# Minibinder mutations against an SRPBCC family protein

The target is an SRPBCC family protein from Sphingomonas.

Target sequence: MTSSSITYARVTAEFDRPIETVWARIACFGGLEDWADGVSACSVEGKGVGAIRTVVRNGNSVRERLETIDPVKHVLRYQILPPHSLPAQAVHGNVILRSLGAGRTEILWRSDATDFTVPPEVIGARIEAFYAASIEGLRRVLESNFPSPFGRGRGPIA

Starting binder sequence: MTEEQFKNLEIFIEATERFLAGLPPDPNRKPSAEMLASMTREEKEEDLKVALRLQEEYLKENQ

Backbone model:
């Protein structure tokens, strides 16, 4: 690669949920309208590497291509496809999960890009705010999916 | 930051200030009106605040 990638946003957080429960939401690549901040629609074309999600946020859409999905390491990487309005090239997002044991999961959500035309910190804080708010949305969805409210431990349908 | 980044930063500040003031976009400036329209007002104001702080720091270091 002829240009060095720069990490310009990074957020970590924890879920009181097992890693595979969290991963199921990440690995489907879609469904962002259920939890991501300001997202009103998310559609996915294709499956696995090469799939493209079209994400509508705050009335604007962007297309993102899945580049890495590793269910053993719990790593998902995507590219934000041109046209986009970020002041950089090769813009990527990354979601990495790690088990903390005891049914707990750490998420790392970070961005990297090349060829920034302004210093990366111009946009970094607001992207981190978006990731943090979206993670809280994901927490709410995961926590609201407890077994049946009747206390018997039956699945969502049974 | 590089001198080229500083020049781009000043363009970024002007474009963002024009948009927030409701002035017509300059088609030769970035960020584009499309980018700015895709952000909430709070997001635009936060980017502008960071950009202005970086501008001030650069000017102090290079006077």
């Amino acid at each position: 690669m002829t240009s060095s990638s720069i990490t310009y946003a990074r957020v970590t957080a924890e879920f009181d949920r097992p890693i595979e429960t969290v991963w199921a939401r990440i690995a489907c690549f879609g469904g962002l309208e259920d939890w991501a901040d300001g997202v009103s629609a998310c559609s996915v074309e294709g499956k696995g590497v090469g799939a493209i999600r079209t994400v509508v946020r705050n009335g604007n859409s962007v297309r993102e291509r899945l580049e890495t999905i590793d269910p053993v390491k719990h790593v998902l990487r995507y590219q934000i496809l041109p046209p986009h309005s970020l002041p950089a090239q090769a813009v990527h997002g990354n979601v990495i999960l790690r088990s903390l044991g005891a049914g707990r999961t750490e998420i790392l959500w970070r961005s990297d890009a090349t060829d920034f035309t302004v210093p990366p910190e111009v946009i970094g804080a607001r992207i981190e705010a978006f990731y943090a708010a979206s993670i809280e949305g994901l927490r709410r969805v995961l926590e609201s999916n407890f077994p049946s409210p009747f206390g018997r431990g039956r699945g969502p349908i049974a | 930051m590089t001198e080229e980044q500083f020049k781009n930063l000043e363009i970024f500040i002007e474009a963002t200030e024009r948009f927030l003031a409701g002035l017509p976009p300059d088609p030769n400036r970035k960020p584009s009106a499309e980018m700015l329209a895709s952000m909430t007002r709070e997001e635009k104001e936060e980017d502008l605040k960071v950009a202005l702080r970086l501008q001030e720091e650069y000017l102090k270091e290079n006077q």

All structures and binding changes described here are computed predictions, not measurements.

Mutant 1. With D47W/V50I/L54E in place, the binder is predicted to bind far worse than the starting design, which remains the baseline. In the binder's second helix, D47 forms a salt bridge with target R126 and touches V122, while V50 and L54 cover target P119, E121 and V122. The mutant cannot be placed reliably on the target. Losing the salt bridge and putting an acid beside target E121 could both hurt, but the mutations are not separated here.

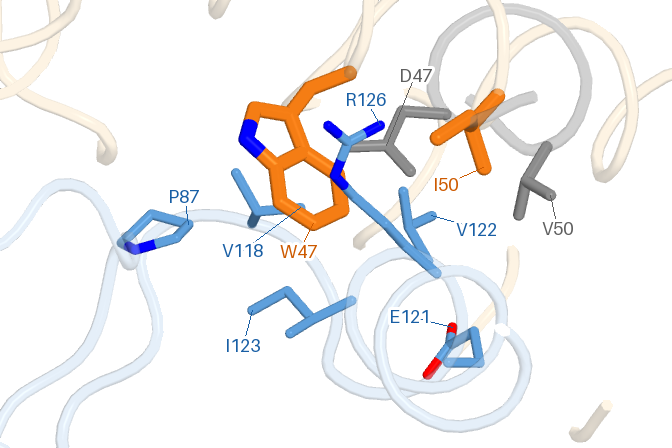
D47W and V50I near target E121, V122 and R126, with old side chains in gray, new ones in orange and target residues in blue. Only one of the repeated predictions is pictured each time, with dashes for its possible hydrogen bonds; the discussion ignores those that don't recur across predictions.

Mutant 2. In terms of predicted binding, D47R is a large step backward from the baseline and is dropped. The acid that pairs with target R126 becomes a positively charged residue, and no dependable bound arrangement emerges. The likely cause is that repulsion between two arginines replaces an attraction.

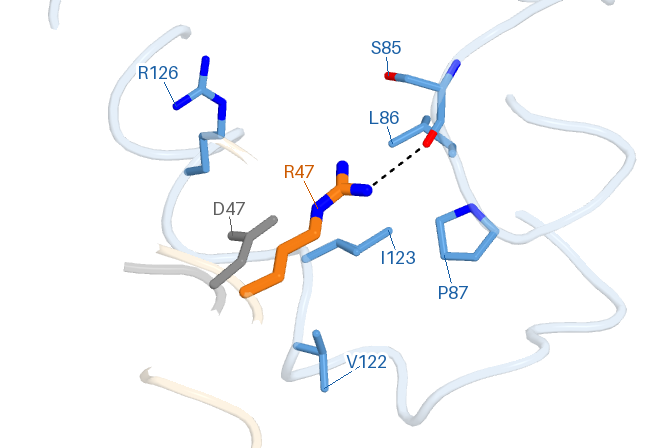
D47R beside target V122, I123 and R126.

Mutant 3. Adding T40Y to the binder is expected to weaken binding, so the baseline stays. T40 lies in the loop between the binder's helices and only grazes target N58. With tyrosine there, the binder's placement is uncertain. The large ring may be hard to accommodate, but the contacts do not establish a cause.

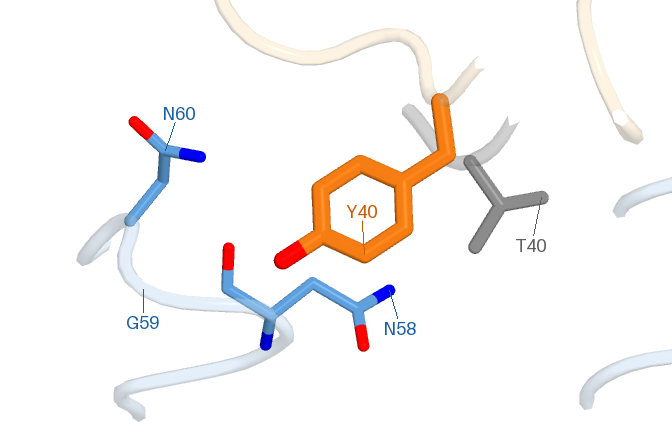
T40Y, overlaid on the earlier design's pose, near target N58, G59 and N60.

Mutant 4. Against the baseline, E34H is predicted to make a far better binder, and it is carried forward. In the binder's loop, E34 has no lasting contact with the target, whereas H34 rests against target P83. In the first helix, binder Q5 also gains a hydrogen bond to the backbone of target F116 and packing against V118. A largely uncharged ring probably suits the proline surface better than a carboxylate does.

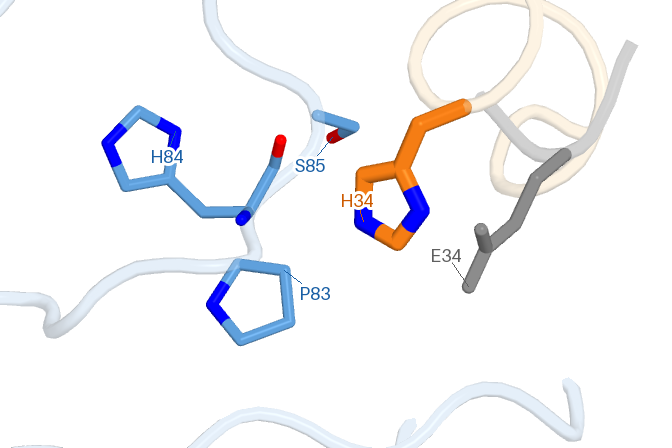
E34H beside target P83, H84 and S85.

Mutant 5. The A15D/A37G/D47E mutant is modelled to bind better and becomes the baseline. Binder position 15 makes no consistent contact before or after, and G37 only brushes target N60 and S85. E47 keeps the contacts with target V122 and R126, salt bridge included, and adds I123, plausibly through its longer reach. The binder's loop contacts change too: H34 gains target L86 and P87, M35 loses its packing against S85 and P87, and the S38 backbone trades a hydrogen bond to target N60 for one to R57. No single mutation can be credited.

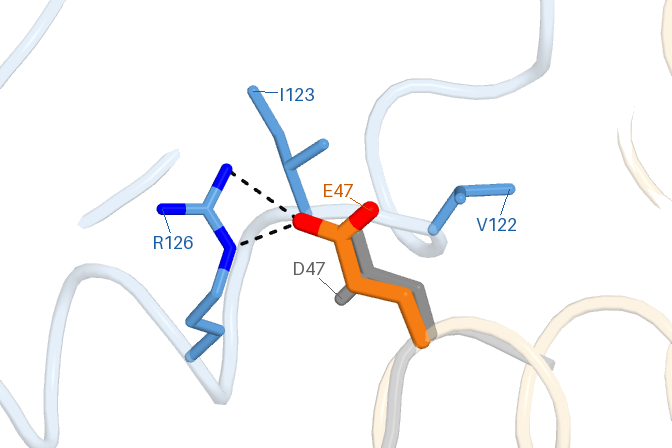
D47E beside target V122, I123 and R126.

Mutant 6. With M35E in place, the binder is predicted to bind worse, and the mutation is not kept. Loop residue M35 lightly touches target S85, while E35 finds no steady partner. Nearby, binder H34 loses target L86, and the S38 backbone loses its hydrogen bond to target R57. Methionine may therefore help shape the loop despite making little contact itself.

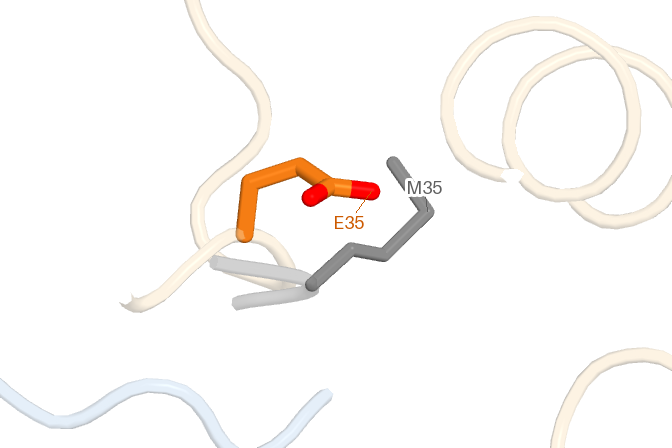
M35E, with no target residue close enough to be drawn.

Mutant 7. For predicted binding, T40H is neither a gain nor a loss, and the baseline keeps T40. Histidine sits more fully against target N58, and binder E43 gains a salt bridge with target R126. However, binder S38 loses its packing against target R57 and its backbone hydrogen bonds to R57 and N58. These changes appear to cancel.

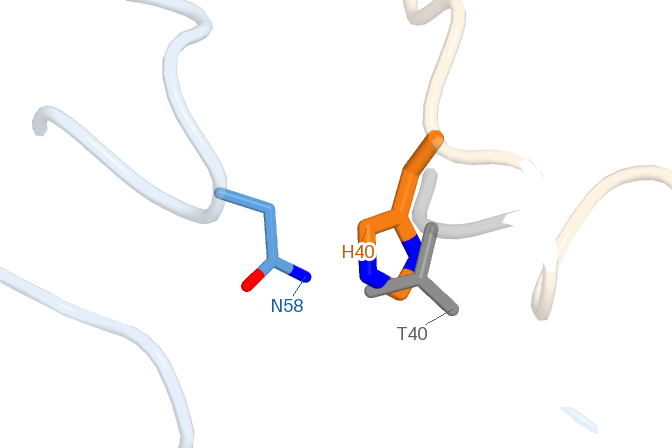
T40H beside target N58.

Mutant 8. Introducing Q5E is expected to make binding weaker, so Q5 stays. This first-helix glutamine hydrogen-bonds to the backbone of target F116 and lies against T117 and V118, whereas E5 merely skims T117. Binder H34 also loses target L86 and P87, and E47 loses target V122. Glutamate has nearly the same shape, which points to its charge or its lack of a hydrogen-bond donor as the problem.

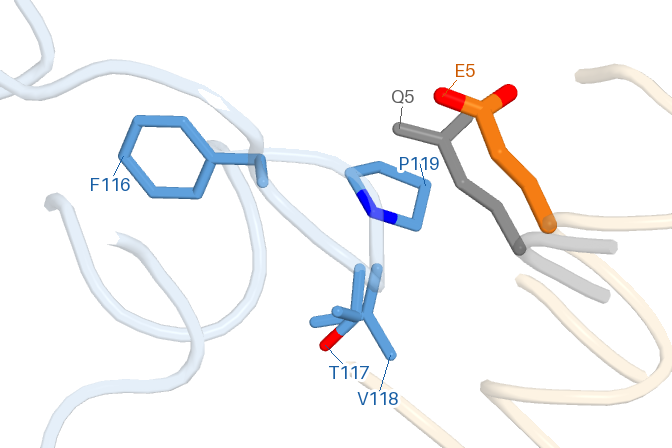
Q5E near target F116, T117, V118 and P119.

Mutant 9. Against the baseline, M1T/H34L/E47W is predicted to leave a far poorer binder and is discarded. T1 gives up methionine's contact with target P119, and L34 holds target P87 but not L86. W47 contacts target V122 and hydrogen-bonds to its backbone, but loses I123 and the R126 salt bridge. Binder Q5, F6 and L9 gain target P119, while F12 loses target V122 and V50 loses both E121 and V122. The missing acid is a plausible contributor, though it is not isolated.

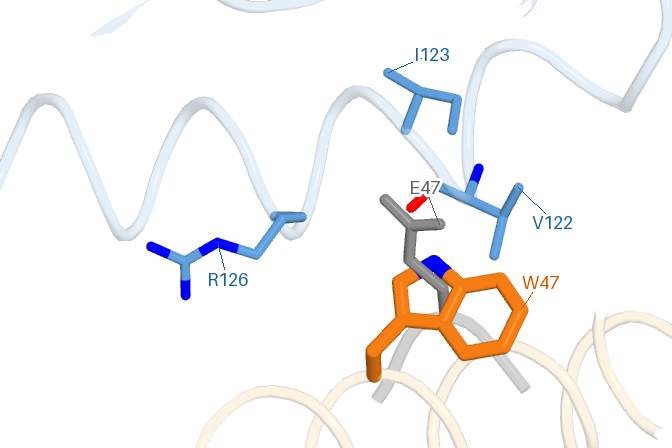
E47W beside target V122, I123 and R126.

Mutant 10. The T40S mutant is computed to bind about as well as the baseline, which is unchanged. Serine, like threonine, makes only glancing contact with target N58. Threonine's extra methyl group seems to add little at this loop position.

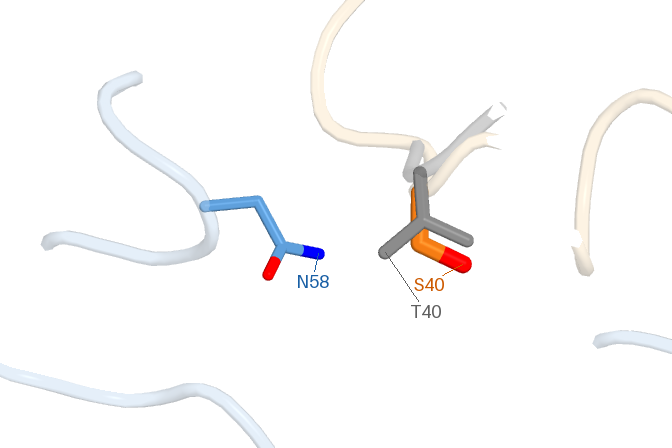
T40S beside target N58.

Mutant 11. With Q5E/A33W/E43F in place, predicted binding is far worse, and the set is dropped. E5 has no steady target contact, while loop residue W33 leans on target S85 more than alanine does. In the second helix, F43 lies against target R57 and R126 but cannot form glutamate's salt bridge with R57. The binder shifts, with N8 losing its hydrogen bond to target T117 and H34 losing target L86 and P87. Q5E is unfavorable alone, and the lost charge pair may add to the damage.

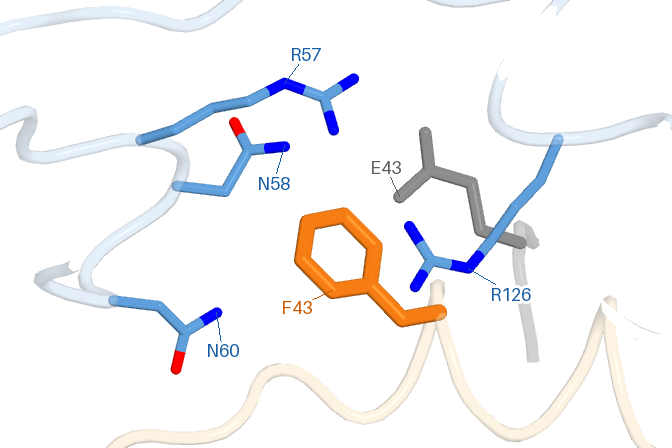
E43F near target R57, N58, N60 and R126.

Mutant 12. In terms of modelled binding, Q5R/E46R/E47A is a large step backward, and the baseline stands. The mutant has no trustworthy placement on the target. It replaces the glutamine that bonds to target F116, an acid that grazes target A125, and the acid paired with target R126. A more positive second helix probably suits that arginine poorly, although each mutation's share is unknown.

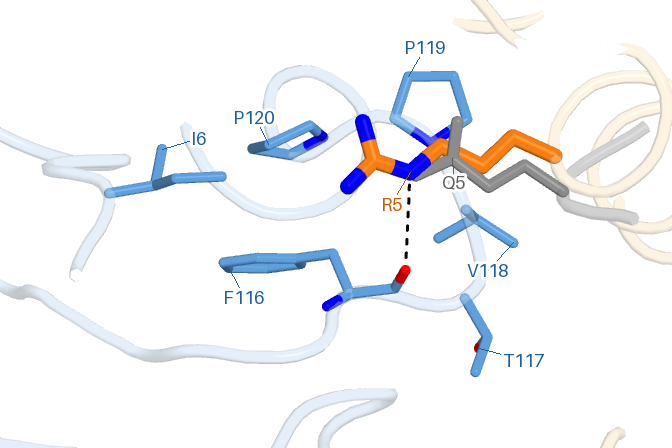
Q5R near target F116, T117, V118 and P119.

Mutant 13. Adding L54Q is predicted to make binding much weaker, so leucine is retained. In the second helix, L54 sits against target P119, while Q54 only brushes P119 and E121. Binder H34 gains a hydrogen bond to the backbone of target S85 and loses L86. The nonpolar proline ring appears to need a hydrophobic partner, for which a polar amide is a poor substitute.

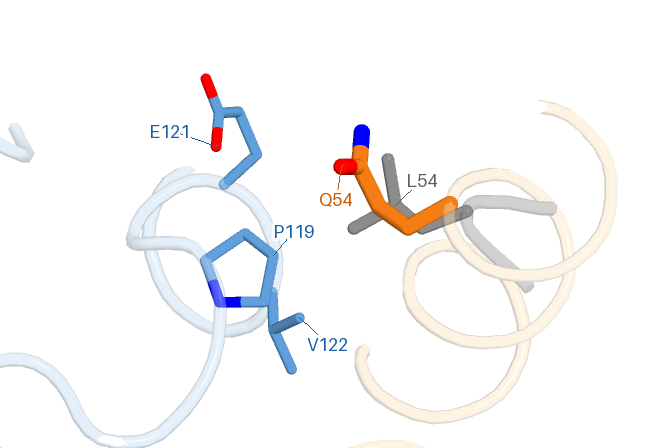
L54Q beside target P119, E121 and V122.

Mutant 14. Relative to the baseline, L9S is predicted to give a poorer binder and is not adopted. In the first helix, L9 packs against target V118, whereas the small, polar serine hardly reaches V118 or P119. New contacts appear between binder Q5 and target P119, binder H34 and the target S85 backbone, and binder A51 and target V122. They apparently do not make up for the lost hydrophobic packing.

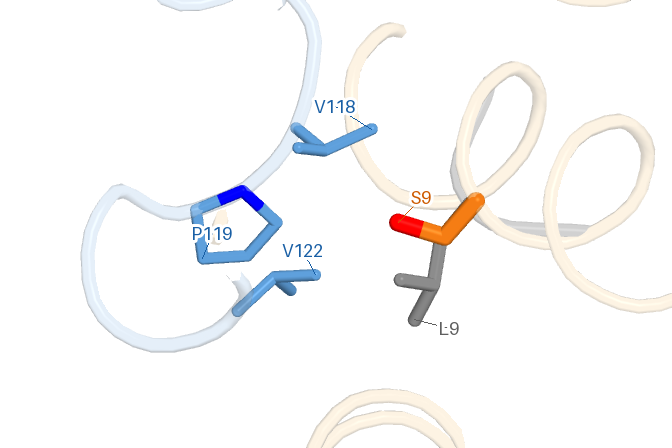
L9S near target V118, P119 and V122.

Mutant 15. The G37W/E43A/V50K mutant is modelled to bind far worse and is set aside. W37 makes fuller contact with target S85. A43 still touches target R126 but has no salt bridge with R57, and K50 keeps target E121 but loses V122. Binder S38 also loses its hold on target R57 and N58. A lost charge pair, reduced hydrophobic packing and a less flexible loop could each contribute.

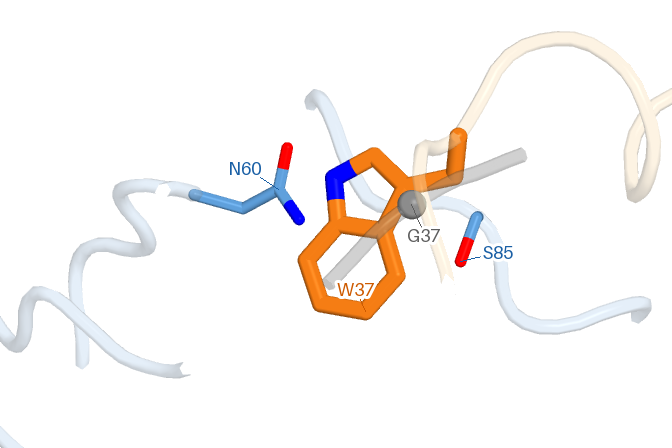
G37W beside target N60 and S85.

Mutant 16. With N8F in place, the binder is expected to bind worse, so N8 remains. Both side chains touch target T117 from the first helix, but only asparagine can hydrogen-bond to its backbone. Binder Q5 also loses target T117, and H34 loses target L86. The polar bond seems more valuable here than added hydrophobic bulk.

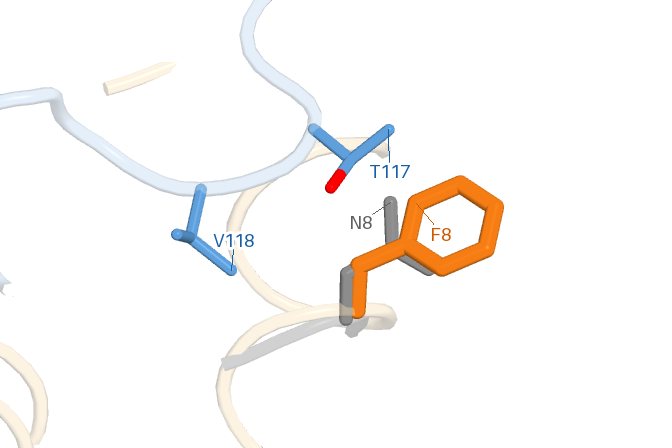
N8F beside target T117 and V118.

Mutant 17. For predicted binding, S38V is an improvement and becomes the baseline. Loop residue S38 touches target R57 and makes backbone hydrogen bonds to R57 and N58. V38 gives up the N58 bond, keeps both R57 interactions, and extends its packing to target N60, S61 and V62. The branched, nonpolar side chain probably fills this patch better. The gain comes even though binder Q5 loses its bond to target F116 and its packing against T117.

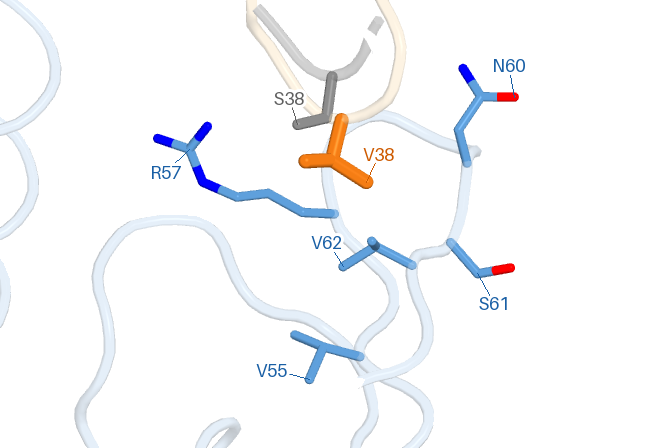
S38V among target V55, R57, N60, S61 and V62.

Mutant 18. Against the baseline, Q5F/L9F/E47R is predicted to leave a far poorer binder and is dropped. In the baseline, Q5 grazes target residues 116 to 119, L9 meets target V118, and E47 pairs with target R126. No reliable complex is obtained for the mutant. Arginine at position 47 is already very unfavorable alone in mutant 2, so the phenylalanines cannot be judged.

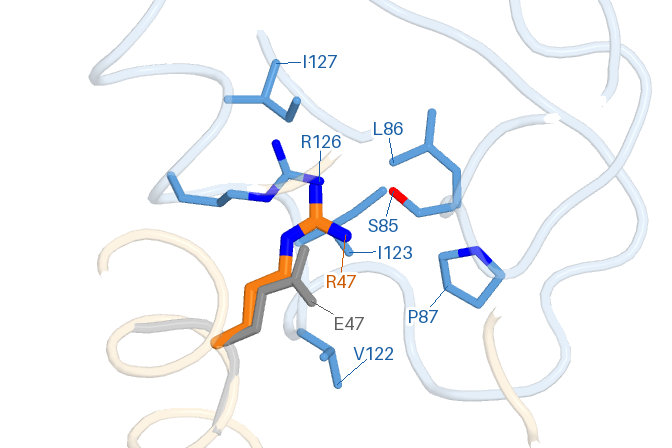
E47R, overlaid on the earlier design's pose, near target V122, I123 and R126.

The best design overall is mutant 17, which carries A15D/E34H/A37G/S38V/D47E. It is predicted to bind far better than the starting design, and its interface is modelled with confidence.

Final binder sequence: MTEEQFKNLEIFIEDTERFLAGLPPDPNRKPSAHMLGVMTREEKEEELKVALRLQEEYLKENQ

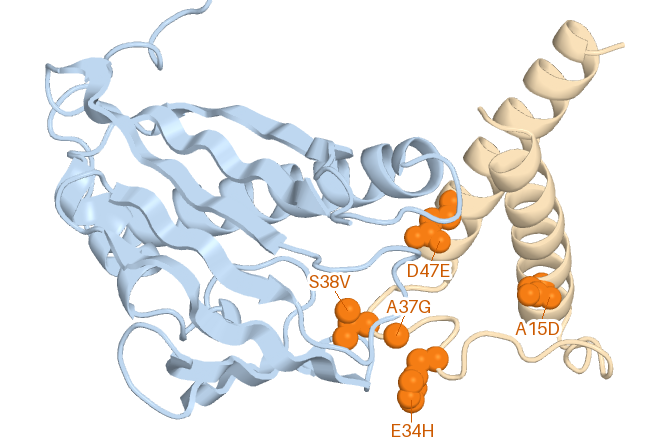
The whole final complex, with the target in pale blue, the binder in pale orange and side chains that differ from the start as orange spheres.

The predictions favor acids facing the target's two interface arginines. Binder E47 pairs with target R126, and aspartate also makes that bridge. Binder E43 pairs with target R57 despite lying near the like-charged target D37. Every mutant lacking either acid fares far worse, though E43 is only changed alongside other residues.

They also favor hydrophobic side chains over target V118, P119 and V122. Binder L54 and L9 have the clearest support, with M1, F12 and V50 completing the patch. Beside it, neutral amides are preferred: N8 for its bond to the target T117 backbone, and Q5 over glutamate, although Q5 makes only light contact in the final design.

In the binder's loop, the predictions favor histidine at 34 against target P83, valine at 38 against target R57 and N60 to V62, and methionine over glutamate at 35. The backbone of binder residues 36 to 39 hydrogen-bonds to target S85, N60, R57 and N58, and position 40 accepts threonine, serine or histidine. The changes to avoid are positive charge at 47, polar replacements for the leucines at 9 and 54, glutamate at 5, 34 or 35, phenylalanine at 8 and tyrosine at 40.